Biochemist: Which surface of the target does the binder cover? The target is a histidine phosphatase from Alphaproteobacteria, and the binder is a nanobody, numbered sequentially along its chain.

Target sequence: MDRLILLRHGKAEADSDSGEDFDRRLAPRGIRESAEMAAQLADMGFRPDVALVSPAARTRGTWESAGPAFPGAETRLDDQLYHADSGTIRRAAQAAGQSCATVMVVGHNPGLQELTIQLLIEGSAPASLVARAQRHFPPAAAAVFLFDSNGRPHFDGLFFPER

Starting nanobody: QVQLVESGGALVQPGGSLRLSCAASGFTSSINVMRWYRQAPGKEREWVAGIFRLGGYTSYEDSVEGRFTISRDDARNTVYLQMNSLKPEDTAVYYCAAVRWLGGPGDYFYWGQGTQVTVSS

The two are predicted to dock like this:
């Protein structure tokens, strides 16, 4: 795996018709911001070969909004990504990255925010950048990392939705 | 090893407030973040709030942001969850967790036993 793109699902409705967290859908803002983030990532050349997507309604909806920007990407729904911790996310991405260069994960906090922070620290990012990621990783935020031949991560971008 | 003991769970009326405590002991210097989770009967455990050891920054799940506040007292190795404007939907067992980042394929979790919060009229 040469590049990892971490995408937090867009803004979701507080409730669902079923009452289950799994079924909470994107709010209209989340739909717009997910599409806008995907367009920004595509313009920067951050295109996944494969997207690992949590099966929750809000993460599936995020990818539905984002995926048209990435027409070459393989979509994989991955049950283990639902509320996954940072270590689980990293393991899933590394496994997919054995067969492709660029992996995107569409998932949830706290696991995505914490993996972002861990990779920043491992790559010796400035303390101010680490603090920024600690303070704020909103819905539709994205983080991008490059991995060298030793598996050491290097920060490549941190993107917040406009607001 | 890290041991966590929650306390403060109670029966409260809708609109009420409650403060939970999580006392930590053992090798706490290796802990990167302290979190609160909750689990309603028949549902999966869900993340509620977290506080980073470094910098003390806080984070919240959308449904509790603005109503709940996580804080800590480093001198007592204790983390708190202040819960305001409580709703029946907040009824759950609340768990404290301490998380050590391993920099590899998995994080290490220490769990408390949980404390029951019931919100009903």
């Amino acid at each position: 795996m040469d590049r990892l793109i971490l995408l937090r699902h867009g803004k979701a409705e507080a409730d669902s018709d079923s009452g289950e967290d799994f079924d909470r859908r994107l709010a209209p803002r989340g739909i717009r911001e997910s599409a806008e983030m995907a367009a920004q990532l595509a313009d920067m050349g951050f295109r996944p070969d494969v997207a690992l997507v949590s099966p929750a309604a809000r993460t599936r909806g995020t990818w539905e909004s984002a995926g048209p920007a990435f027409p070459g990407a393989e979509t994989r729904l991955d049950d283990q990504l639902y509320h996954a911790d940072s270590g689980t996310i990293r393991r899933a991405a590394q496994a997919a990255g054995q067969s492709c260069a660029t992996v995107m994960v569409v998932g949830h906090n706290p696991g995505l925010q914490e993996l972002t922070i861990q990779l920043l620290i491992e790559g010796s990012a400035p303390a101010s950048l680490v603090a920024r990621a600690q303070r704020h990783f909103p819905p539709a935020a994205a983080a991008v990392f490059l991995f060298d031949s030793n598996g050491r991560p290097h920060f490549d971008g941190l993107f917040f939705p406009e607001r | 090893q890290v041991q966590l003991v929650e306390s403060g769970g109670a029966l409260v009326q809708p609109g009420g407030s409650l403060r939970l405590s999580c006392a930590a002991s053992g090798f706490t210097s290796s802990i990167n973040v302290m979190r609160w989770y909750r689990q309603a009967p028949g549902k999966e455990r869900e993340w509620v709030a977290g506080i980073f050891r470094l910098g003390g920054y806080t984070s919240y799940e959308d449904s509790v942001e603005g109503r709940f506040t996580i804080s800590r007292d480093d001198a007592r190795n204790t983390v708190y969850l202040q819960m305001n404007s409580l709703k029946p939907e907040d009824t759950a067992v609340y768990y404290c967790a301490a998380v050590r980042w391993l920099g590899g394929p998995g994080d290490y979790f220490y769990w408390g036993q949980g404390t029951q919060v019931t919100v009903s009229s």

Structural biologist: It covers a mostly helical patch around the target's Glu114, Ile117 and Gln134, while its framework reaches charged residues in the target's loops and a strand. These structures and the effects on binding, however plausible, are computed and have not been measured.

Biochemist: What does Pro105 to Ile do in the binder's CDR3?

Structural biologist: The proline's backbone hydrogen-bonds to target Arg91. The edit is predicted to be helpful and is carried forward. Isoleucine only grazes Arg91, so the contacts don't explain the gain.

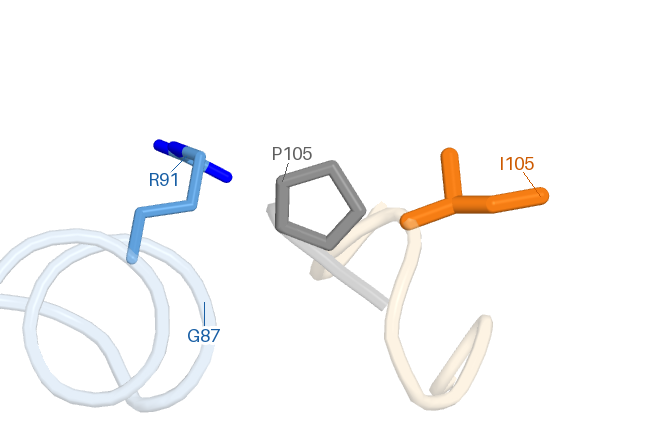
Pro105 to Ile near target Gly87 and Arg91, with the old side chain gray, the new one orange and target residues blue. Each close-up shows one of several predicted models, with close polar atoms joined by dashes; the description keeps to bonds found in a majority of the models.

Biochemist: And Asp107 to Thr, in the same loop?

Structural biologist: Asp107 hydrogen-bonds to target Gln118 and to both the side chain and backbone of Ser86, despite lying near the target's acidic Asp85 and Glu114. The edit is predicted to be harmful and is dropped. Threonine bonds to Asp85 instead. Removing the charge should ease repulsion, but the lost bonds apparently matter more.

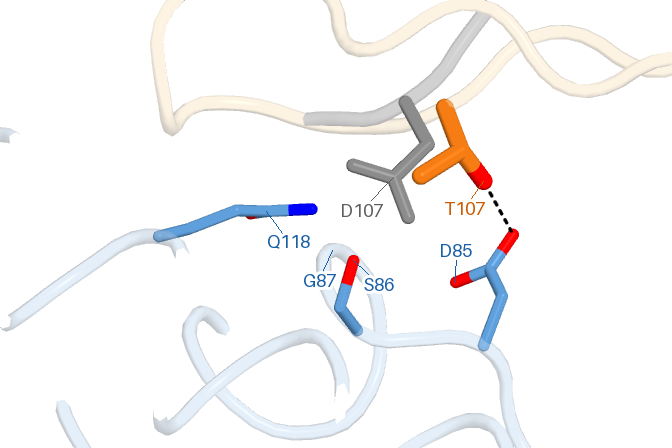
Asp107 to Thr beside target Asp85, Ser86 and Gln118.

Biochemist: What about Phe52 to Met and Tyr57 to Leu in CDR2, with Asp107 to Tyr?

Structural biologist: Phe52 rests against target Gln113, Glu114, Ile117 and Gln134. Tyr57 covers target Ala131, Gln134 and Arg135, hydrogen-bonding to the last, and Asp107 holds its polar network. The combination is predicted to be very harmful, leaving no reliable binding position. Losing two aromatic rings could contribute, but no edit can be singled out.

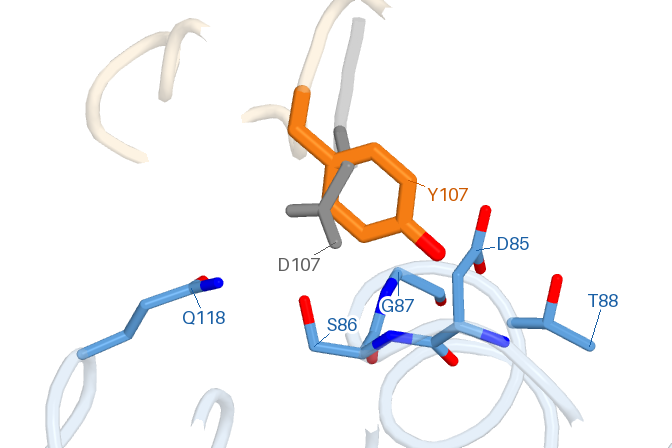
Asp107 to Tyr, laid onto the earlier pose, near target Asp85, Ser86 and Gln118.

Biochemist: How does a variant with Ser59 to Glu, Trp101 to Ser and Gly106 to Asn fare?

Structural biologist: Ser59, in CDR2, brushes target Gln113. In CDR3, Gly106 skims target Gly87 and Arg91, while Trp101 lies across target Glu114, Ile117 and Gln118 and hydrogen-bonds to Glu114. Together the edits are predicted to be severely harmful, and the nanobody's placement becomes uncertain. Serine cannot fill a tryptophan's space, though the other edits may also hurt.

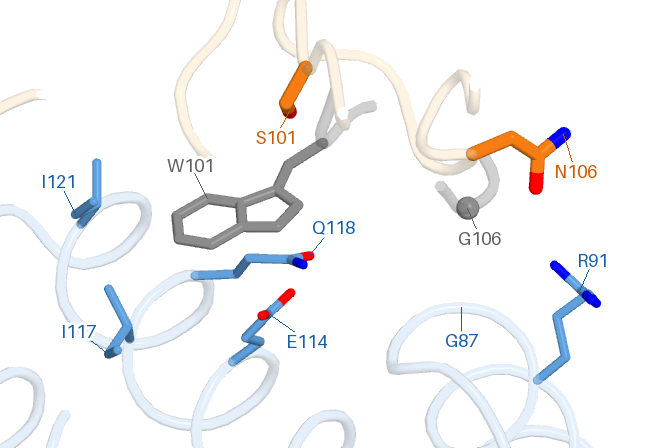
Trp101 to Ser and Gly106 to Asn, laid onto the earlier pose, near target Arg91, Glu114 and Ile117.

Biochemist: What happens with Arg35 to Ser, in CDR1?

Structural biologist: Arg35 leans on target Pro110 and forms a salt bridge with target Glu114. Serine is predicted to be very harmful, with no dependable complex emerging. That acidic spot probably needs a long, positive partner, and serine has neither reach nor charge.

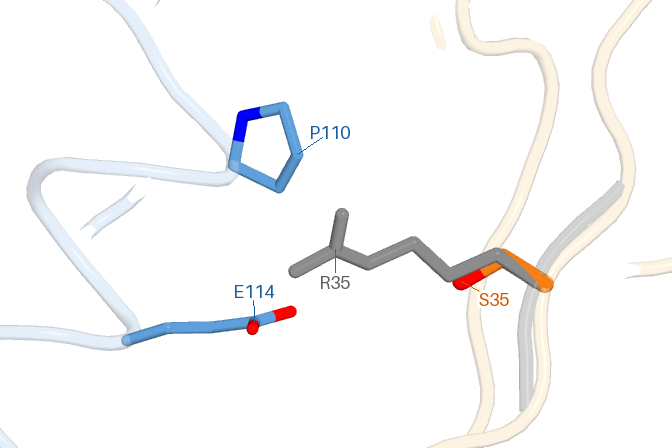
Arg35 to Ser, laid onto the earlier pose, with target Pro110 and Glu114.

Biochemist: And Val33 to Arg, Ile105 to His and Asp107 to Val together?

Structural biologist: Val33, in CDR1, just reaches target Glu114, Ile105 grazes target Arg91, and Asp107 bonds to target Ser86 and Gln118. This variant is predicted to be highly harmful. Its pose is too uncertain to show which edit is responsible.

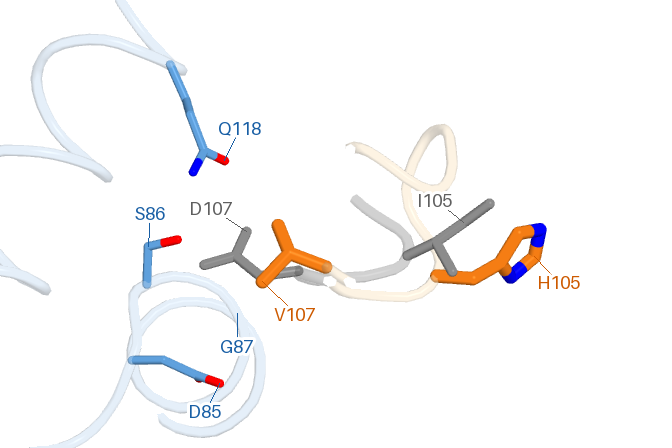
Asp107 to Val and Ile105 to His, laid onto the earlier pose, near target Asp85, Ser86 and Gln118.

Biochemist: What does Asp107 to Val do alone?

Structural biologist: It replaces that same partner of target Ser86 and Gln118, and is predicted to be very harmful by itself, leaving no convincing pose. Valine's side chain cannot hydrogen-bond, which may suffice to explain the previous variant too.

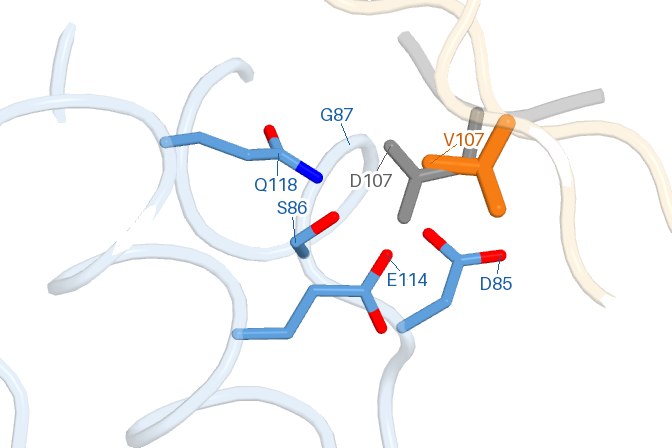
Asp107 to Val among target Asp85, Ser86, Glu114 and Gln118.

Biochemist: Suppose Asp107 to Val comes with Tyr57 to Phe and Gly103 to Ser?

Structural biologist: Besides the aspartate's bonds, this involves Tyr57's hydrogen bond to target Arg135 and the faint contacts of Gly103, in CDR3, with target Arg90, Gln118 and Glu122. The set is predicted to be very harmful, without a trustworthy placement. Valine alone does as much, so this says little about its companions.

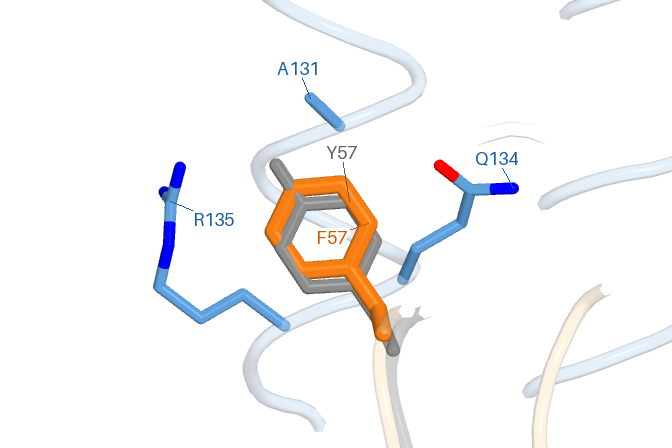
Tyr57 to Phe beside target Ala131, Gln134 and Arg135.

Biochemist: And Asp107 to Pro?

Structural biologist: Again the starting contacts are hydrogen bonds to target Ser86 and Gln118. Proline is predicted to be severely harmful, and no clear binding mode remains. It lacks a polar side chain and may also distort the loop.

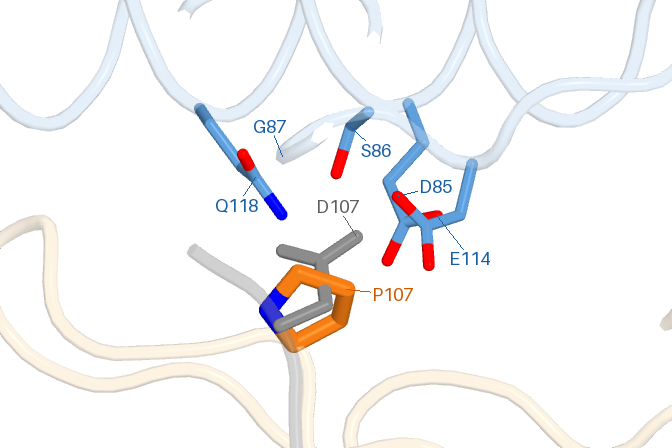
Asp107 to Pro near target Asp85, Ser86, Glu114 and Gln118.

Biochemist: What about Trp101 to His?

Structural biologist: Tryptophan spans target Glu114, Ile117 and Gln118, donating a hydrogen bond to the glutamate. The swap is predicted to be very harmful, leaving the complex ill defined. Histidine can also donate such a bond, which suggests that the indole's broad surface or precise reach matters.

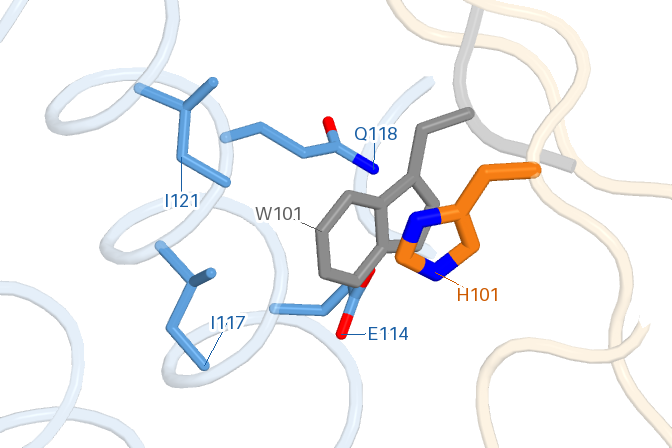
Trp101 to His against target Glu114, Ile117, Gln118 and Ile121.

Biochemist: How does Gly103 to Ser do by itself?

Structural biologist: Glycine lightly contacts target Arg90, Gln118 and Glu122. Serine is predicted to be harmless, leaving things about level. It grazes only Glu122, and a salt bridge appears between binder Asp62 and target Arg8 without evident benefit. The best design so far still carries only Pro105 to Ile.

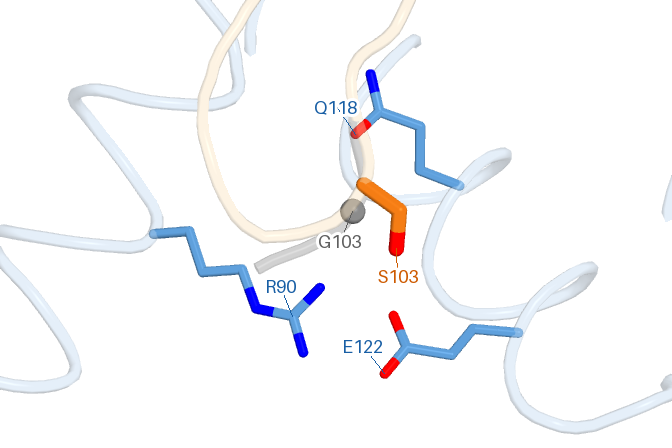
Gly103 to Ser near target Arg90, Gln118 and Glu122.

Biochemist: And Thr28 to Ile, Gly103 to Tyr and Ile105 to Thr?

Structural biologist: Thr28, in CDR1, has no lasting contact, while Gly103 and Ile105 only skim the target. This variant is predicted to be very helpful and becomes the best design so far. Tyr103 settles against target Gln118 and Ile121, Ile28 remains unengaged, and Thr105 brushes target Arg91. In the binder's framework, Trp47 gains contact with target Asn109, and Glu61 and Asp62 form salt bridges with target Arg24 and Arg8, respectively. The ring plausibly covers helical surface that glycine leaves bare, but the three edits share the credit.

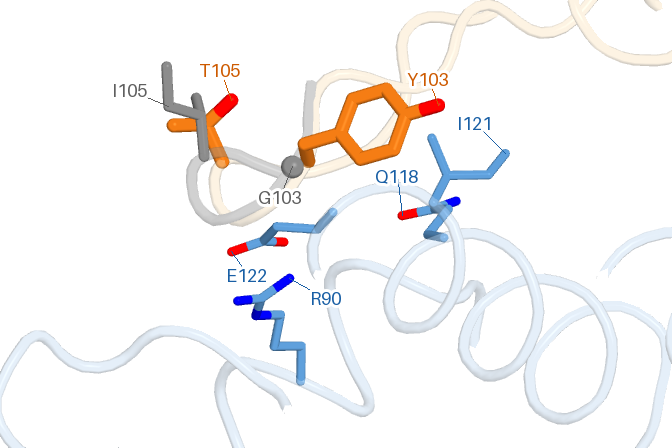
Gly103 to Tyr and Ile105 to Thr with target Arg90, Gln118, Ile121 and Glu122.

Biochemist: From there, what do Arg35 to Val, Gly104 to Tyr and Gly106 to Trp do?

Structural biologist: Arg35 pairs with target Glu114, Gly104 grazes target Arg90, and Gly106 skims target Gly87 and Arg91. The edits are predicted to be highly harmful, with no credible pose. The lost charge and crowding in CDR3 are both possible causes.

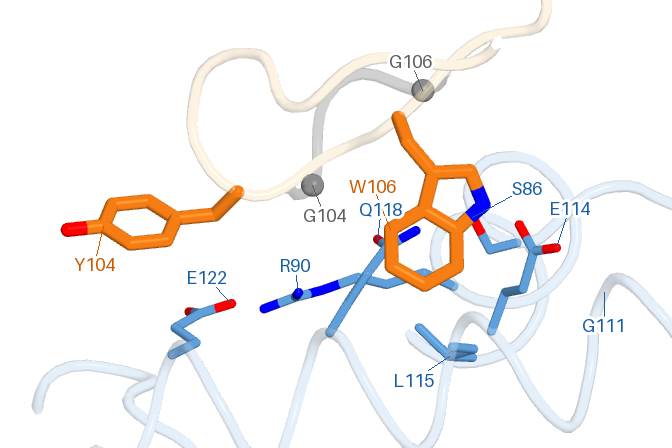
Gly104 to Tyr and Gly106 to Trp, laid onto the earlier pose, near target Ser86, Arg90 and Glu114.

Biochemist: What does Asp107 to Val do in this background?

Structural biologist: Aspartate still bonds to target Ser86 and Gln118. Valine is predicted to be harmful, though a pose survives here. It rests on target Asp85, while binder Thr105 gains a backbone hydrogen bond to target Ser86 and contacts with target Arg90 and Leu115. However, binder Phe52, Leu54 and Tyr103 lose their respective interactions with target Glu114, Gln134 and Gln118. The compensation seems only partial, and aspartate stays.

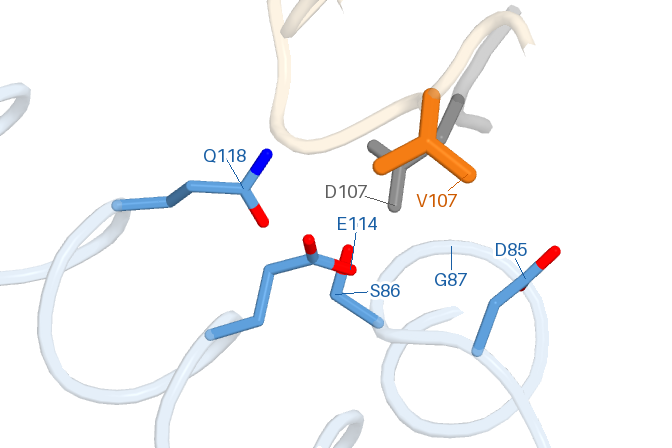
Asp107 to Val beside target Asp85, Ser86, Glu114 and Gln118.

Biochemist: And Tyr103 to His?

Structural biologist: Tyrosine lies on target Gln118 and Ile121. Histidine is predicted to be very harmful. It keeps Gln118 but loses Ile121, suggesting that the smaller, more polar ring fails to cover a valuable hydrophobic spot.

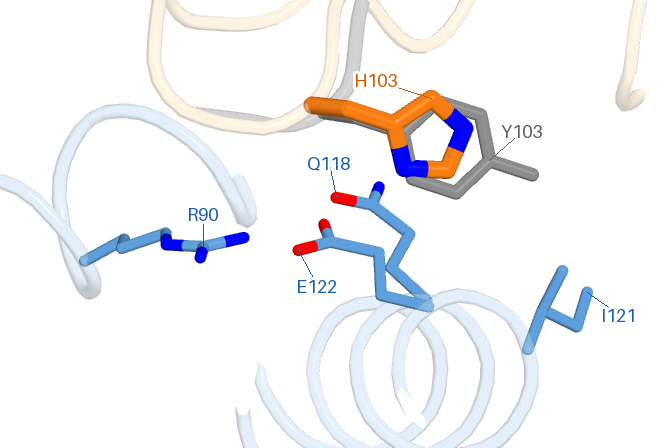
Tyr103 to His near target Arg90, Gln118, Ile121 and Glu122.

Biochemist: What about Arg35 to Trp, Tyr57 to Val and Tyr103 to Thr?

Structural biologist: On the target, Arg35 engages Pro110 and Glu114, Tyr57 covers Ala131, Gln134 and Arg135, and Tyr103 meets Gln118 and Ile121. Replacing all three is predicted to be severely harmful, and the nanobody cannot be placed reliably. A charge and two tyrosine rings disappear together, so their costs cannot be separated.

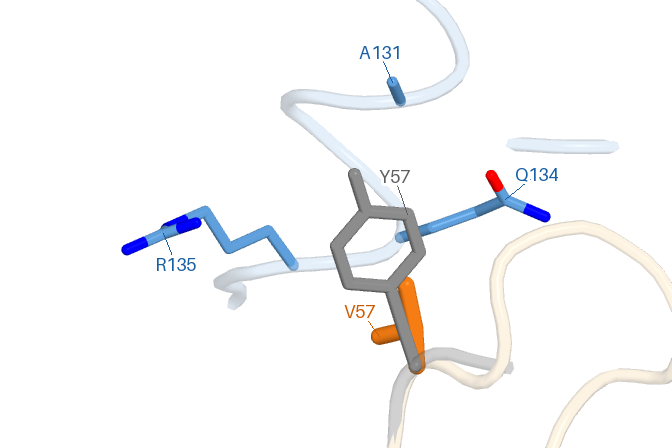
Tyr57 to Val, laid onto the earlier pose, with target Ala131, Gln134 and Arg135.

Biochemist: How does Tyr57 to Gln fare?

Structural biologist: The ring stretches over target Ala131, Gln134 and Arg135. Glutamine is predicted to be very harmful. It retains only Gln134, and the pose shifts: binder Trp47 leaves target Asn109, binder Tyr103 leaves target Ile121, and binder Asp107 loses its bond to target Gln118. The flat ring probably helps orient the whole nanobody.

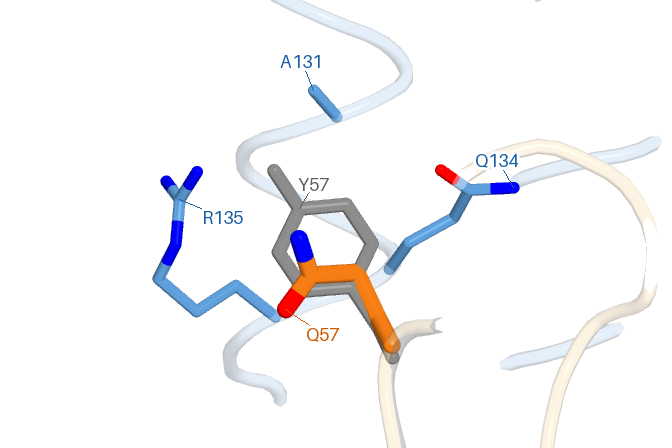
Tyr57 to Gln beside target Ala131, Gln134 and Arg135.

Biochemist: And Arg53 to Ser, in CDR2?

Structural biologist: Arg53 makes no persistent contact with the target. The edit is predicted to be helpful and is kept. Serine makes none either, so the contacts leave this gain unexplained.

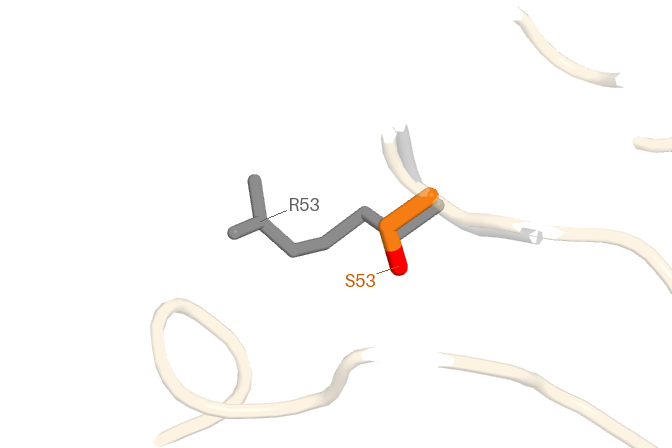
Arg53 to Ser, with no target residue close enough to draw.

Biochemist: Which design comes out best overall?

Structural biologist: That last variant, which differs from the start by Thr28 to Ile, Arg53 to Ser, Gly103 to Tyr and Pro105 to Thr. It is predicted to be far better than the start, with a confidently modelled interface.

Final nanobody: QVQLVESGGALVQPGGSLRLSCAASGFISSINVMRWYRQAPGKEREWVAGIFSLGGYTSYEDSVEGRFTISRDDARNTVYLQMNSLKPEDTAVYYCAAVRWLYGTGDYFYWGQGTQVTVSS

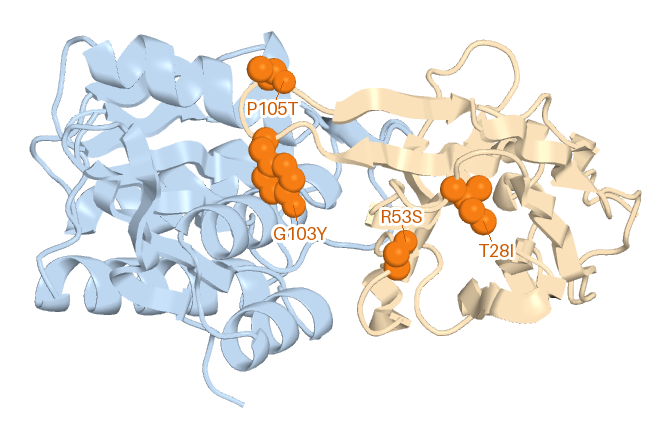
The final complex, with the target pale blue, the binder pale orange and side chains that differ from the start as orange spheres.

Biochemist: So what does this target want from a binder?

Structural biologist: The predictions favor broad aromatic side chains on its helices: binder Trp101 over target Glu114, Ile117 and Gln118, binder Tyr103 reaching target Ile121, and binder Tyr57 across target Ala131, Gln134 and Arg135. Binder Phe52 adds to this packing, though it is never edited alone.

They also favor two polar anchors: a long, positive Arg35 facing target Glu114, and Asp107 accepting hydrogen bonds from target Ser86 and Gln118. The binder's Trp47, Leu54 backbone and acidic Glu61 and Asp62 supply further modelled contacts, untested by edits.

The predictions argue against shrinking the rings at binder positions 57, 101 and 103, removing Arg35, or replacing Asp107 merely because it has acidic neighbors. They favor keeping those anchors and exploring positions that touch the target lightly or not at all.